# A nanobody against a Sphingomonas PqqD family protein

The surface this nanobody covers runs from a strand onto neighbouring helices and loops, mixing exposed backbone, acidic side chains and hydrophobic patches. It belongs to a PqqD family protein from an unclassified Sphingomonas, and the sequence shown may be just one domain. All structures and binding effects described here come from computation, not from experiment.

Target: METRQVIFRKNIGQFLETEIDGEAVLMKVETGRFNALKETGMAIWQAIDGHRDPAAIAASLAERYDIAPDICAADIDAFLRELEQAGFVVAA

Starting nanobody: QVQLQESGGGLVQAGGSLRLSCAASGTISSLDTMGWYRQAPGKEREFVATISGFGKPKYADSVKGRFTISRDNAKNTVYLQMNSLKPEDTAVYYCAVGPQLSLGDPGDYTYWGQGTQVTVSS

Backbone model:
């Protein structure tokens, strides 16, 4: 178990973002592949500002959504790594 | 890759209670949405309750105030406490897990358990 405090930023210019039925949809410009962000994934996506590590994102979400502060930063990091692998974020 | 195992179903008298459990194994995140659906004979599968990765529950109108969903992320387990059971709650109850990021098709990656029978006698 090695949790890295990587700050990610959105990979602007490499994807298009739109909204369908209240959900964010991301499409990679190069391939035309797309993904939808579900409720919690969209909340994390909206908290990515290029200056927050996973613990800072967790803290922001806990305050914004009136949720007990037991959101696991490691799970947020894992999700950000999935977004990185899909090409939507990069290390800042 | 996700395996879901429901338990806790059975036969109970109207007004009684049951607690369903669903343990998830394989590749699952605490951020995934977990939930319960049910299917009565001759009817379509219907939403019962979900709980988000942030712990926020949602309920079908027909079960609000009687059912309580909860999750234990350390055990990758979701629970459904069913109180004040009625004969119309009789159904096979299915555990479901919904990933947060879907590659390709937004609706395609819901994992389902095999179901557990709940029978409420009048």
């Amino acid at each position: 178990m090695e949790t890295r405090q990587v700050i990610f930023r959105k990979n602007i210019g490499q994807f298009l973002e739109t909204e369908i039925d209240g959900e964010a949809v991301l499409m990679k410009v190069e391939t035309g592949r797309f993904n939808a962000l579900k409720e919690t994934g969209m909340a994390i996506w909206q908290a990515i500002d290029g200056h927050r590590d996973p613990a800072a994102i967790a803290a922001s979400l806990a305050e914004r959504y009136d949720i007990a502060p037991d959101i696991c930063a490691a799970d947020i990091d894992a999700f950000l790594r999935e977004l990185e692998q899909a090409g939507f974020v990069v290390a800042a | 890759q996700v395996q879901l195992q429901e338990s806790g179903g059975g036969l109970v008298q109207a007004g009684g209670s049951l607690r369903l459990s669903c343990a998830a194994s394989g590749t699952i995140s605490s951020l995934d949405t977990m939930g319960w659906y049910r299917q009565a004979p001759g009817k379509e599968r219907e939403f019962v309750a979900t709980i988000s990765g942030f712990g926020k529950p949602k309920y079908a109108d027909s079960v609000k105030g009687r059912f309580t969903i909860s999750r234990d992320n350390a055990k990758n387990t979701v629970y459904l406490q069913m109180n004040s059971l009625k004969p119309e709650d009789t159904a096979v109850y299915y555990c479901a897990v919904g990933p947060q990021l879907s590659l390709g098709d937004p609706g395609d990656y819901t994992y389902w358990g095999q179901g557990t029978q709940v029978t409420v006698s009048s």

Residues are numbered sequentially along each chain, not by an antibody scheme. Every mutation is in the nanobody, and each mutant is built on and compared with the current lead, initially the starting sequence.

## F54→L + G104→E

F54 in CDR2 rests against target T40, A43, L61, I67 and I71, while G104 in CDR3 shares a backbone hydrogen bond with target F34. The pair is predicted to improve binding and becomes the current lead.

L54 touches target T40, Y65 and P69 and hydrogen-bonds to T40 through its backbone; E104 finds no stable partner. Nanobody L31, K56 and N73 gain contacts too. A smaller side chain at 54 may let the loops settle, though neither mutation is tested alone.

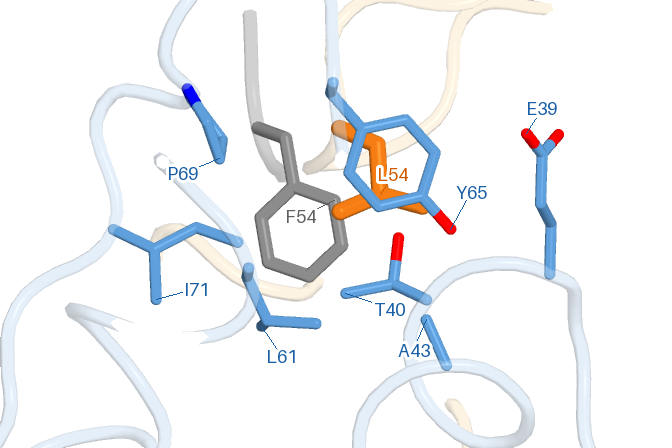
F54→L near target T40, Y65 and P69, with the old side chain gray, the new one orange and target residues blue. Here and below, any dashes link polar atoms that lie close in one sampled model; the description keeps to bonds found in a majority of the models.

## P99→W + Y109→Q

In CDR3, P99 grazes target K38 and Y109 has no lasting contact. This mutant is predicted to impair binding and is dropped.

No reliable pose emerges, so contacts cannot explain the result. Replacing a rigid proline might disturb the loop's shape.

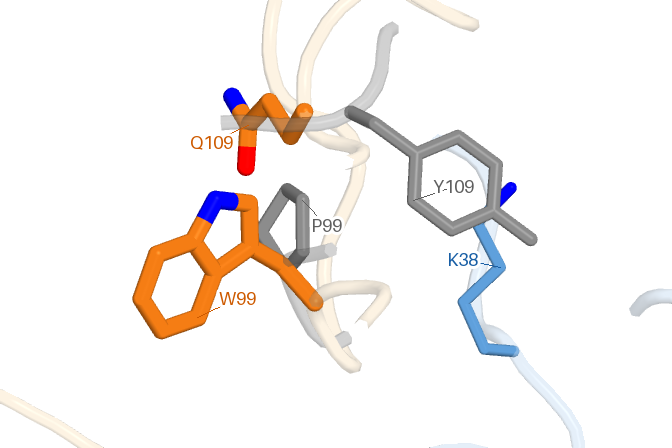
P99→W and Y109→Q, shown with target K38.

## L54→M + Q100→K

L54 lies against target T40, Y65 and P69. Q100 in CDR3 hydrogen-bonds to the backbone of target K38, T40 and G41 and leans on F79. The changes are predicted to impair binding, and the current lead stays.

Again the pose is too uncertain to interpret, leaving it open whether the flexible methionine or the charged lysine is responsible.

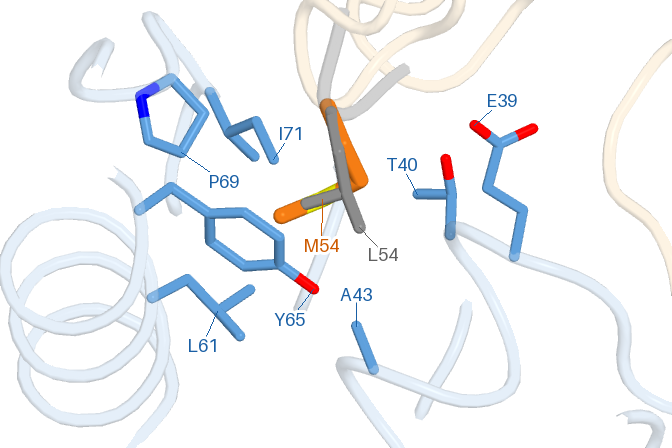
L54→M amid target T40, A43, Y65 and P69.

## L31→V

L31 in CDR1 reaches target T40, I44, I71, D75, I76 and F79. Valine is predicted to improve binding and is carried forward.

V31 touches only target T40, I44 and D75, so added contact is not the explanation. A compact, branched side chain may simply fit between the helices with less strain.

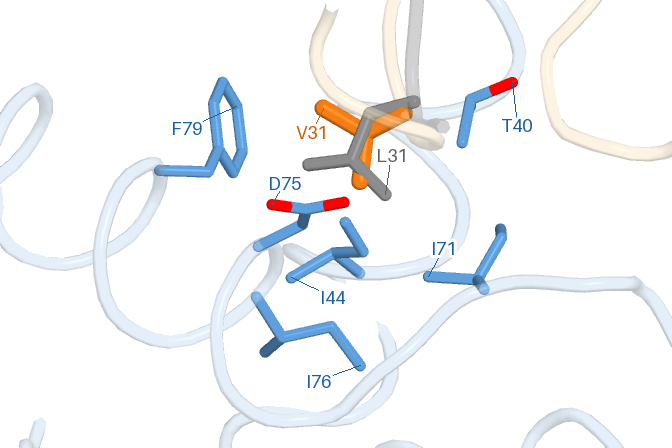
L31→V with target T40, I44, D75 and F79.

## T33→D + Q100→T

T33 in CDR1 makes no steady contact, whereas Q100 engages target K38, T40, G41 and F79. Together the mutations are predicted to improve binding, and both enter the current lead.

T100 retains hydrogen bonds to the backbone of target K38 and G41 and still touches F79. D33 just brushes target K38. Nanobody S52 and K56 gain polar links to target E39, and P99 bonds to K38, although nanobody E104 loses a salt bridge it had formed with target R33. The richer polar network may account for the gain, which cannot be assigned to either mutation.

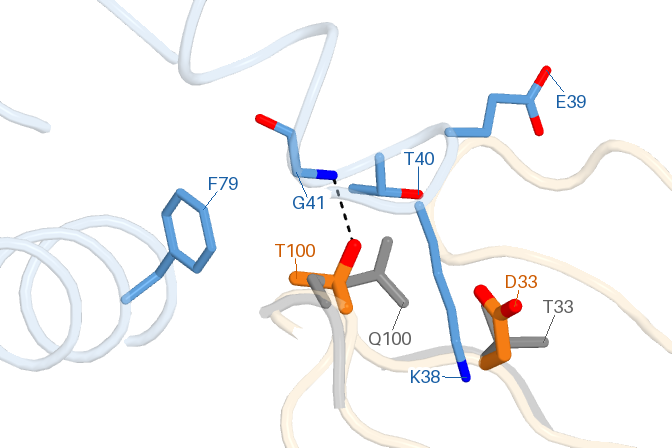
Q100→T and T33→D beside target K38, E39, G41 and F79.

## S52→Y + D105→A

S52 in CDR2 hydrogen-bonds to target E39, and D105 in CDR3 forms a salt bridge with target R33. The combination is predicted to impair binding severely and is discarded.

Y52 still bonds to target E39, but A105 has no partner, and the links from nanobody K56 to E39 and from P99 to K38 vanish. Losing two salt bridges is a plausible cause.

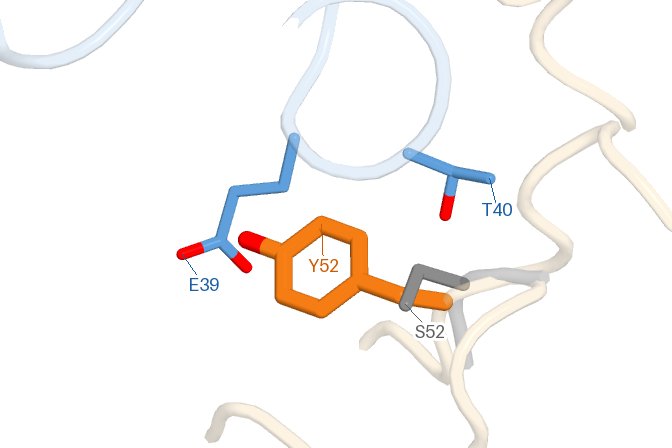
S52→Y next to target E39 and T40.

## L54→I + L101→F

L54 contacts target E39, T40, A43, Y65 and P69; L101 in CDR3 covers target N35, L37, E82 and L83. These substitutions are predicted to impair binding, so both leucines stay.

I54 trades target A43 and P69 for I67, and F101 adds F79, A86 and F88. Nanobody P99 loses its bond to target K38. Wider hydrophobic contact may not compensate for an altered fit at one or both sites.

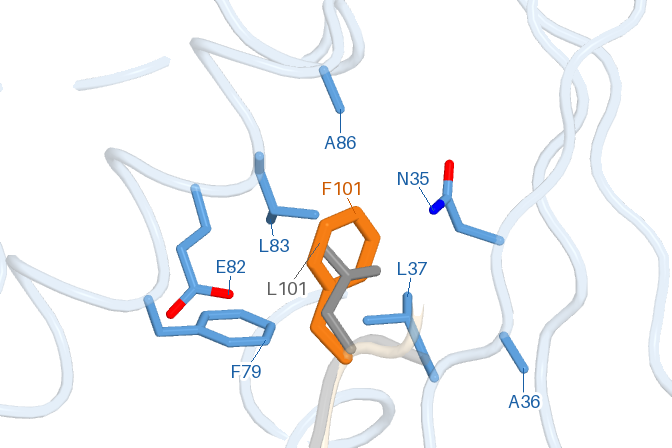
L101→F among target N35, L37, F79, E82 and L83.

## T100→S + L103→F

T100 bonds to target K38 and G41 and packs against G41 and F79, while L103 in CDR3 only skims target N35. Here the mutations are predicted to impair binding, and neither is kept.

S100 preserves the hydrogen bonds but gives up the packing, and nanobody P99 releases target K38. F103 lies against target R33 and N35. Threonine's methyl group, which serine lacks, may provide a useful contact with F79.

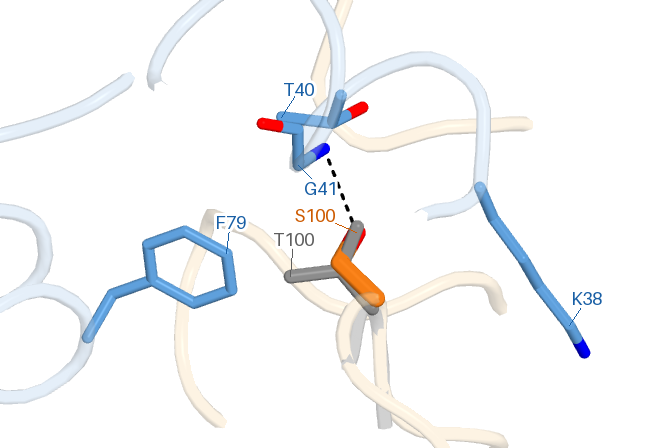
T100→S with target K38, G41 and F79.

## L54→F + T100→R

The backbone of L54 bonds to target T40, and T100 holds the backbone of target K38 and G41. This pairing is predicted to impair binding sharply and is rejected.

R100 forms a salt bridge with target E82, but both hydrogen bonds at that position disappear. F54 reaches target L61 and I71 yet loses the T40 bond, and nanobody S52 and K56 let go of target E39. The larger side chains probably push the loops off their anchors.

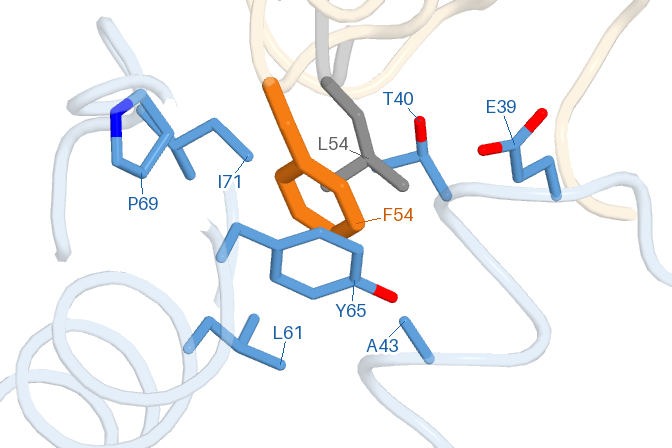
L54→F near target T40, L61, Y65 and I71.

## L103→F

L103, with its faint contact to target N35, is now changed alone. Predicted binding is essentially unchanged, and the current lead stands.

F103 merely brushes target F34 and N35, as suits a peripheral position. This points to T100→S as the likelier liability in the earlier pair.

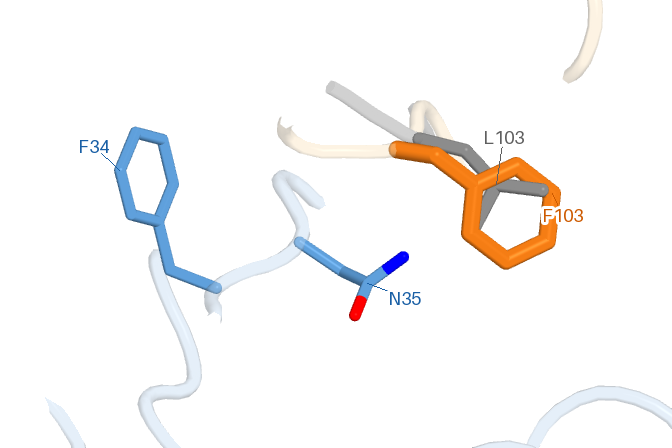
L103→F beside target F34 and N35.

## S52→Y

S52, hydrogen-bonded to target E39, is also changed alone. Tyrosine is predicted to impair binding and is not adopted.

Y52 presses on target E39 without a hydrogen bond, while nanobody D33 gains a salt bridge to target K38. Since both tyrosine mutants fare worse, with or without that bond, bulk is the likelier problem. The steeper earlier decline suggests that D105→A added a cost.

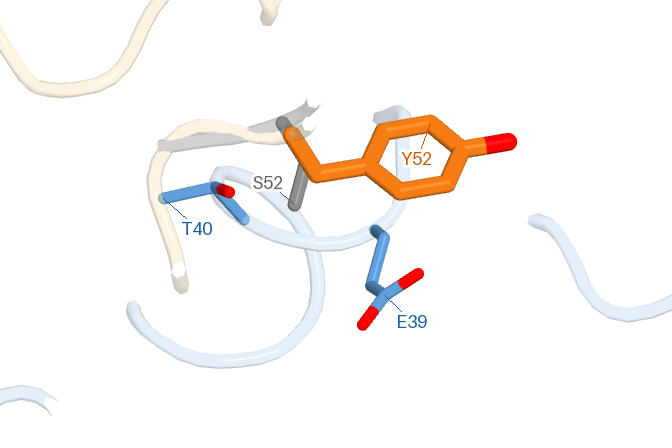
S52→Y with target E39 and T40.

## S52→N + K56→Q

Both CDR2 residues engage target E39, S52 by a hydrogen bond and K56 by a salt bridge. Their replacement is predicted to improve binding, giving a new current lead.

N52 and Q56 touch the target only lightly. Instead, nanobody K58 pairs with target E39, and nanobody D33 with target K38, despite sitting near the like-charged E39. The rearranged charge pairs may be more favorable, but the two mutations' contributions are not separated.

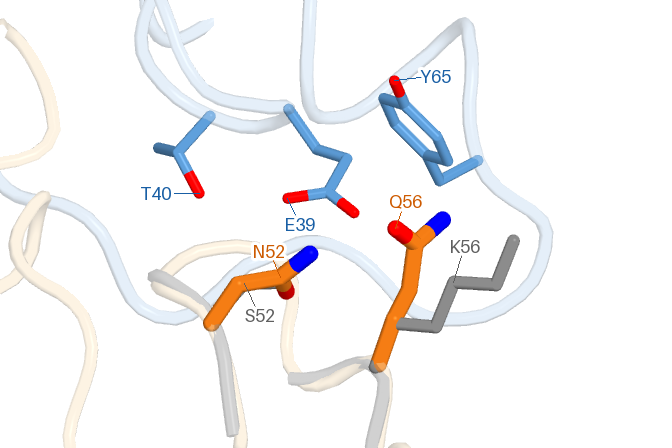
S52→N and K56→Q near target E39, T40 and Y65.

## S30→F

S30 in CDR1 touches target I71 and hydrogen-bonds to D75 and the backbone of C72. Phenylalanine is predicted to impair binding greatly, so serine remains.

F30 spreads over target T40, I67, I71, D75 and I76, but only its backbone bond to D75 survives. Nanobody V31 loses target D75, and L54 loses its T40 bond. The ring appears to sacrifice the hydroxyl's bonds and displace its neighbours.

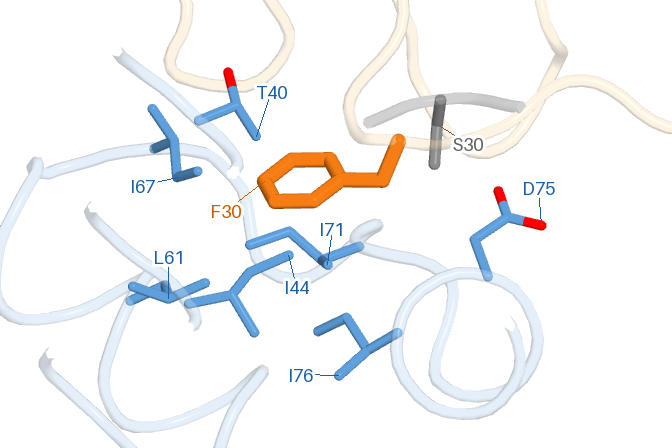
S30→F among target T40, I67, I71, D75 and I76.

## S30→Y + P99→R

S30 anchors CDR1 to target C72 and D75, and the backbone of P99 bonds to target K38. The mutant is predicted to impair binding markedly and is set aside.

The pose shifts: Y30 only leans on target D75, R99 has no stable contact, and nanobody D33 loses its salt bridge. Tyrosine's distant hydroxyl seems unable to replace serine's, though either mutation could drive the shift.

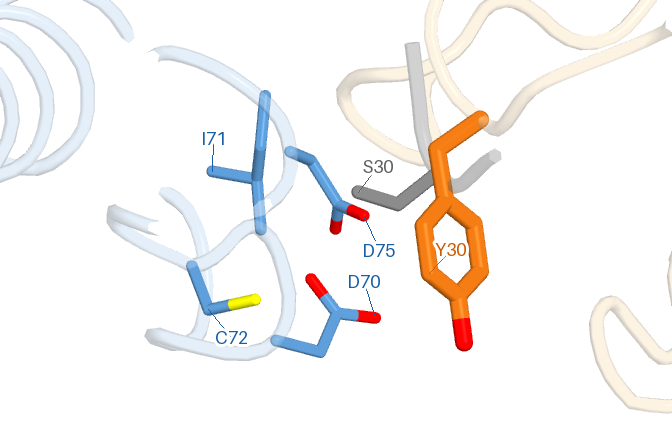
S30→Y beside target I71, C72 and D75.

## S30→R + K58→I

S30 bonds to target C72 and D75, while K58 in CDR2 pairs with target E39. Changing both is predicted to impair binding heavily; the current lead is retained.

R30 makes a salt bridge with target D75 but loses C72, and I58 has no steady partner. One new charge pair probably cannot repay the loss of another along with serine's hydrogen bonds.

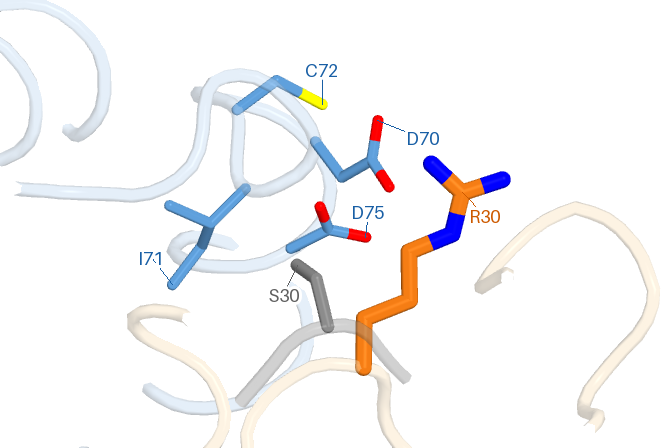
S30→R with target I71, C72 and D75.

## S30→L + P99→G

S30 grips target C72 and D75, and P99 holds target K38. These mutations are predicted to impair binding by a wide margin and are not carried forward.

The nanobody shifts, with L30 against target T40, I71 and D75 but making no hydrogen bonds, and G99 out of steady contact. Leucine lacks a hydroxyl and glycine may loosen CDR3, so both could contribute.

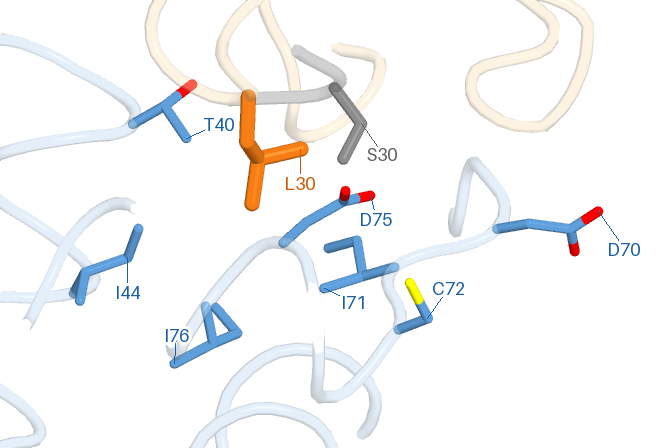
S30→L near target T40, I71 and D75.

## What this surface asks of a binder

The best design carries L31→V + T33→D + S52→N + F54→L + K56→Q + Q100→T + G104→E. It is predicted to bind far better than the starting nanobody, with a confidently modelled interface.

Final nanobody: QVQLQESGGGLVQAGGSLRLSCAASGTISSVDDMGWYRQAPGKEREFVATINGLGQPKYADSVKGRFTISRDNAKNTVYLQMNSLKPEDTAVYYCAVGPTLSLEDPGDYTYWGQGTQVTVSS

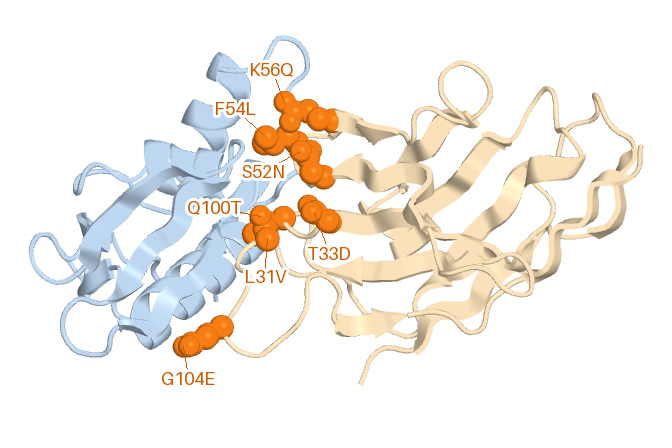
The final complex, with the target pale blue, the nanobody pale orange and side chains that differ from the start as orange spheres.

The predictions favor compact side chains that preserve hydrogen bonds. In CDR1, they favor serine at 30 for target C72 and D75, and valine at 31 against T40 and I44. In CDR2, leucine at 54 suits the patch around target A43, Y65 and P69, with a small polar residue at 52. Nanobody D33 and K58 complement target K38 and E39.

In CDR3, the favored pattern is proline at 99, threonine at 100 bonding to target K38 and G41, and leucine at 101 over L37 and L83. Nanobody S102 bonds to target N35 and A36, while 103 tolerates leucine or phenylalanine. Several of these preferences rest on paired mutations and remain tentative.

The models argue against bulk at 30 or 52, long basic residues at 100, replacing P99, and trading hydrogen-bond anchors for extra hydrophobic contact.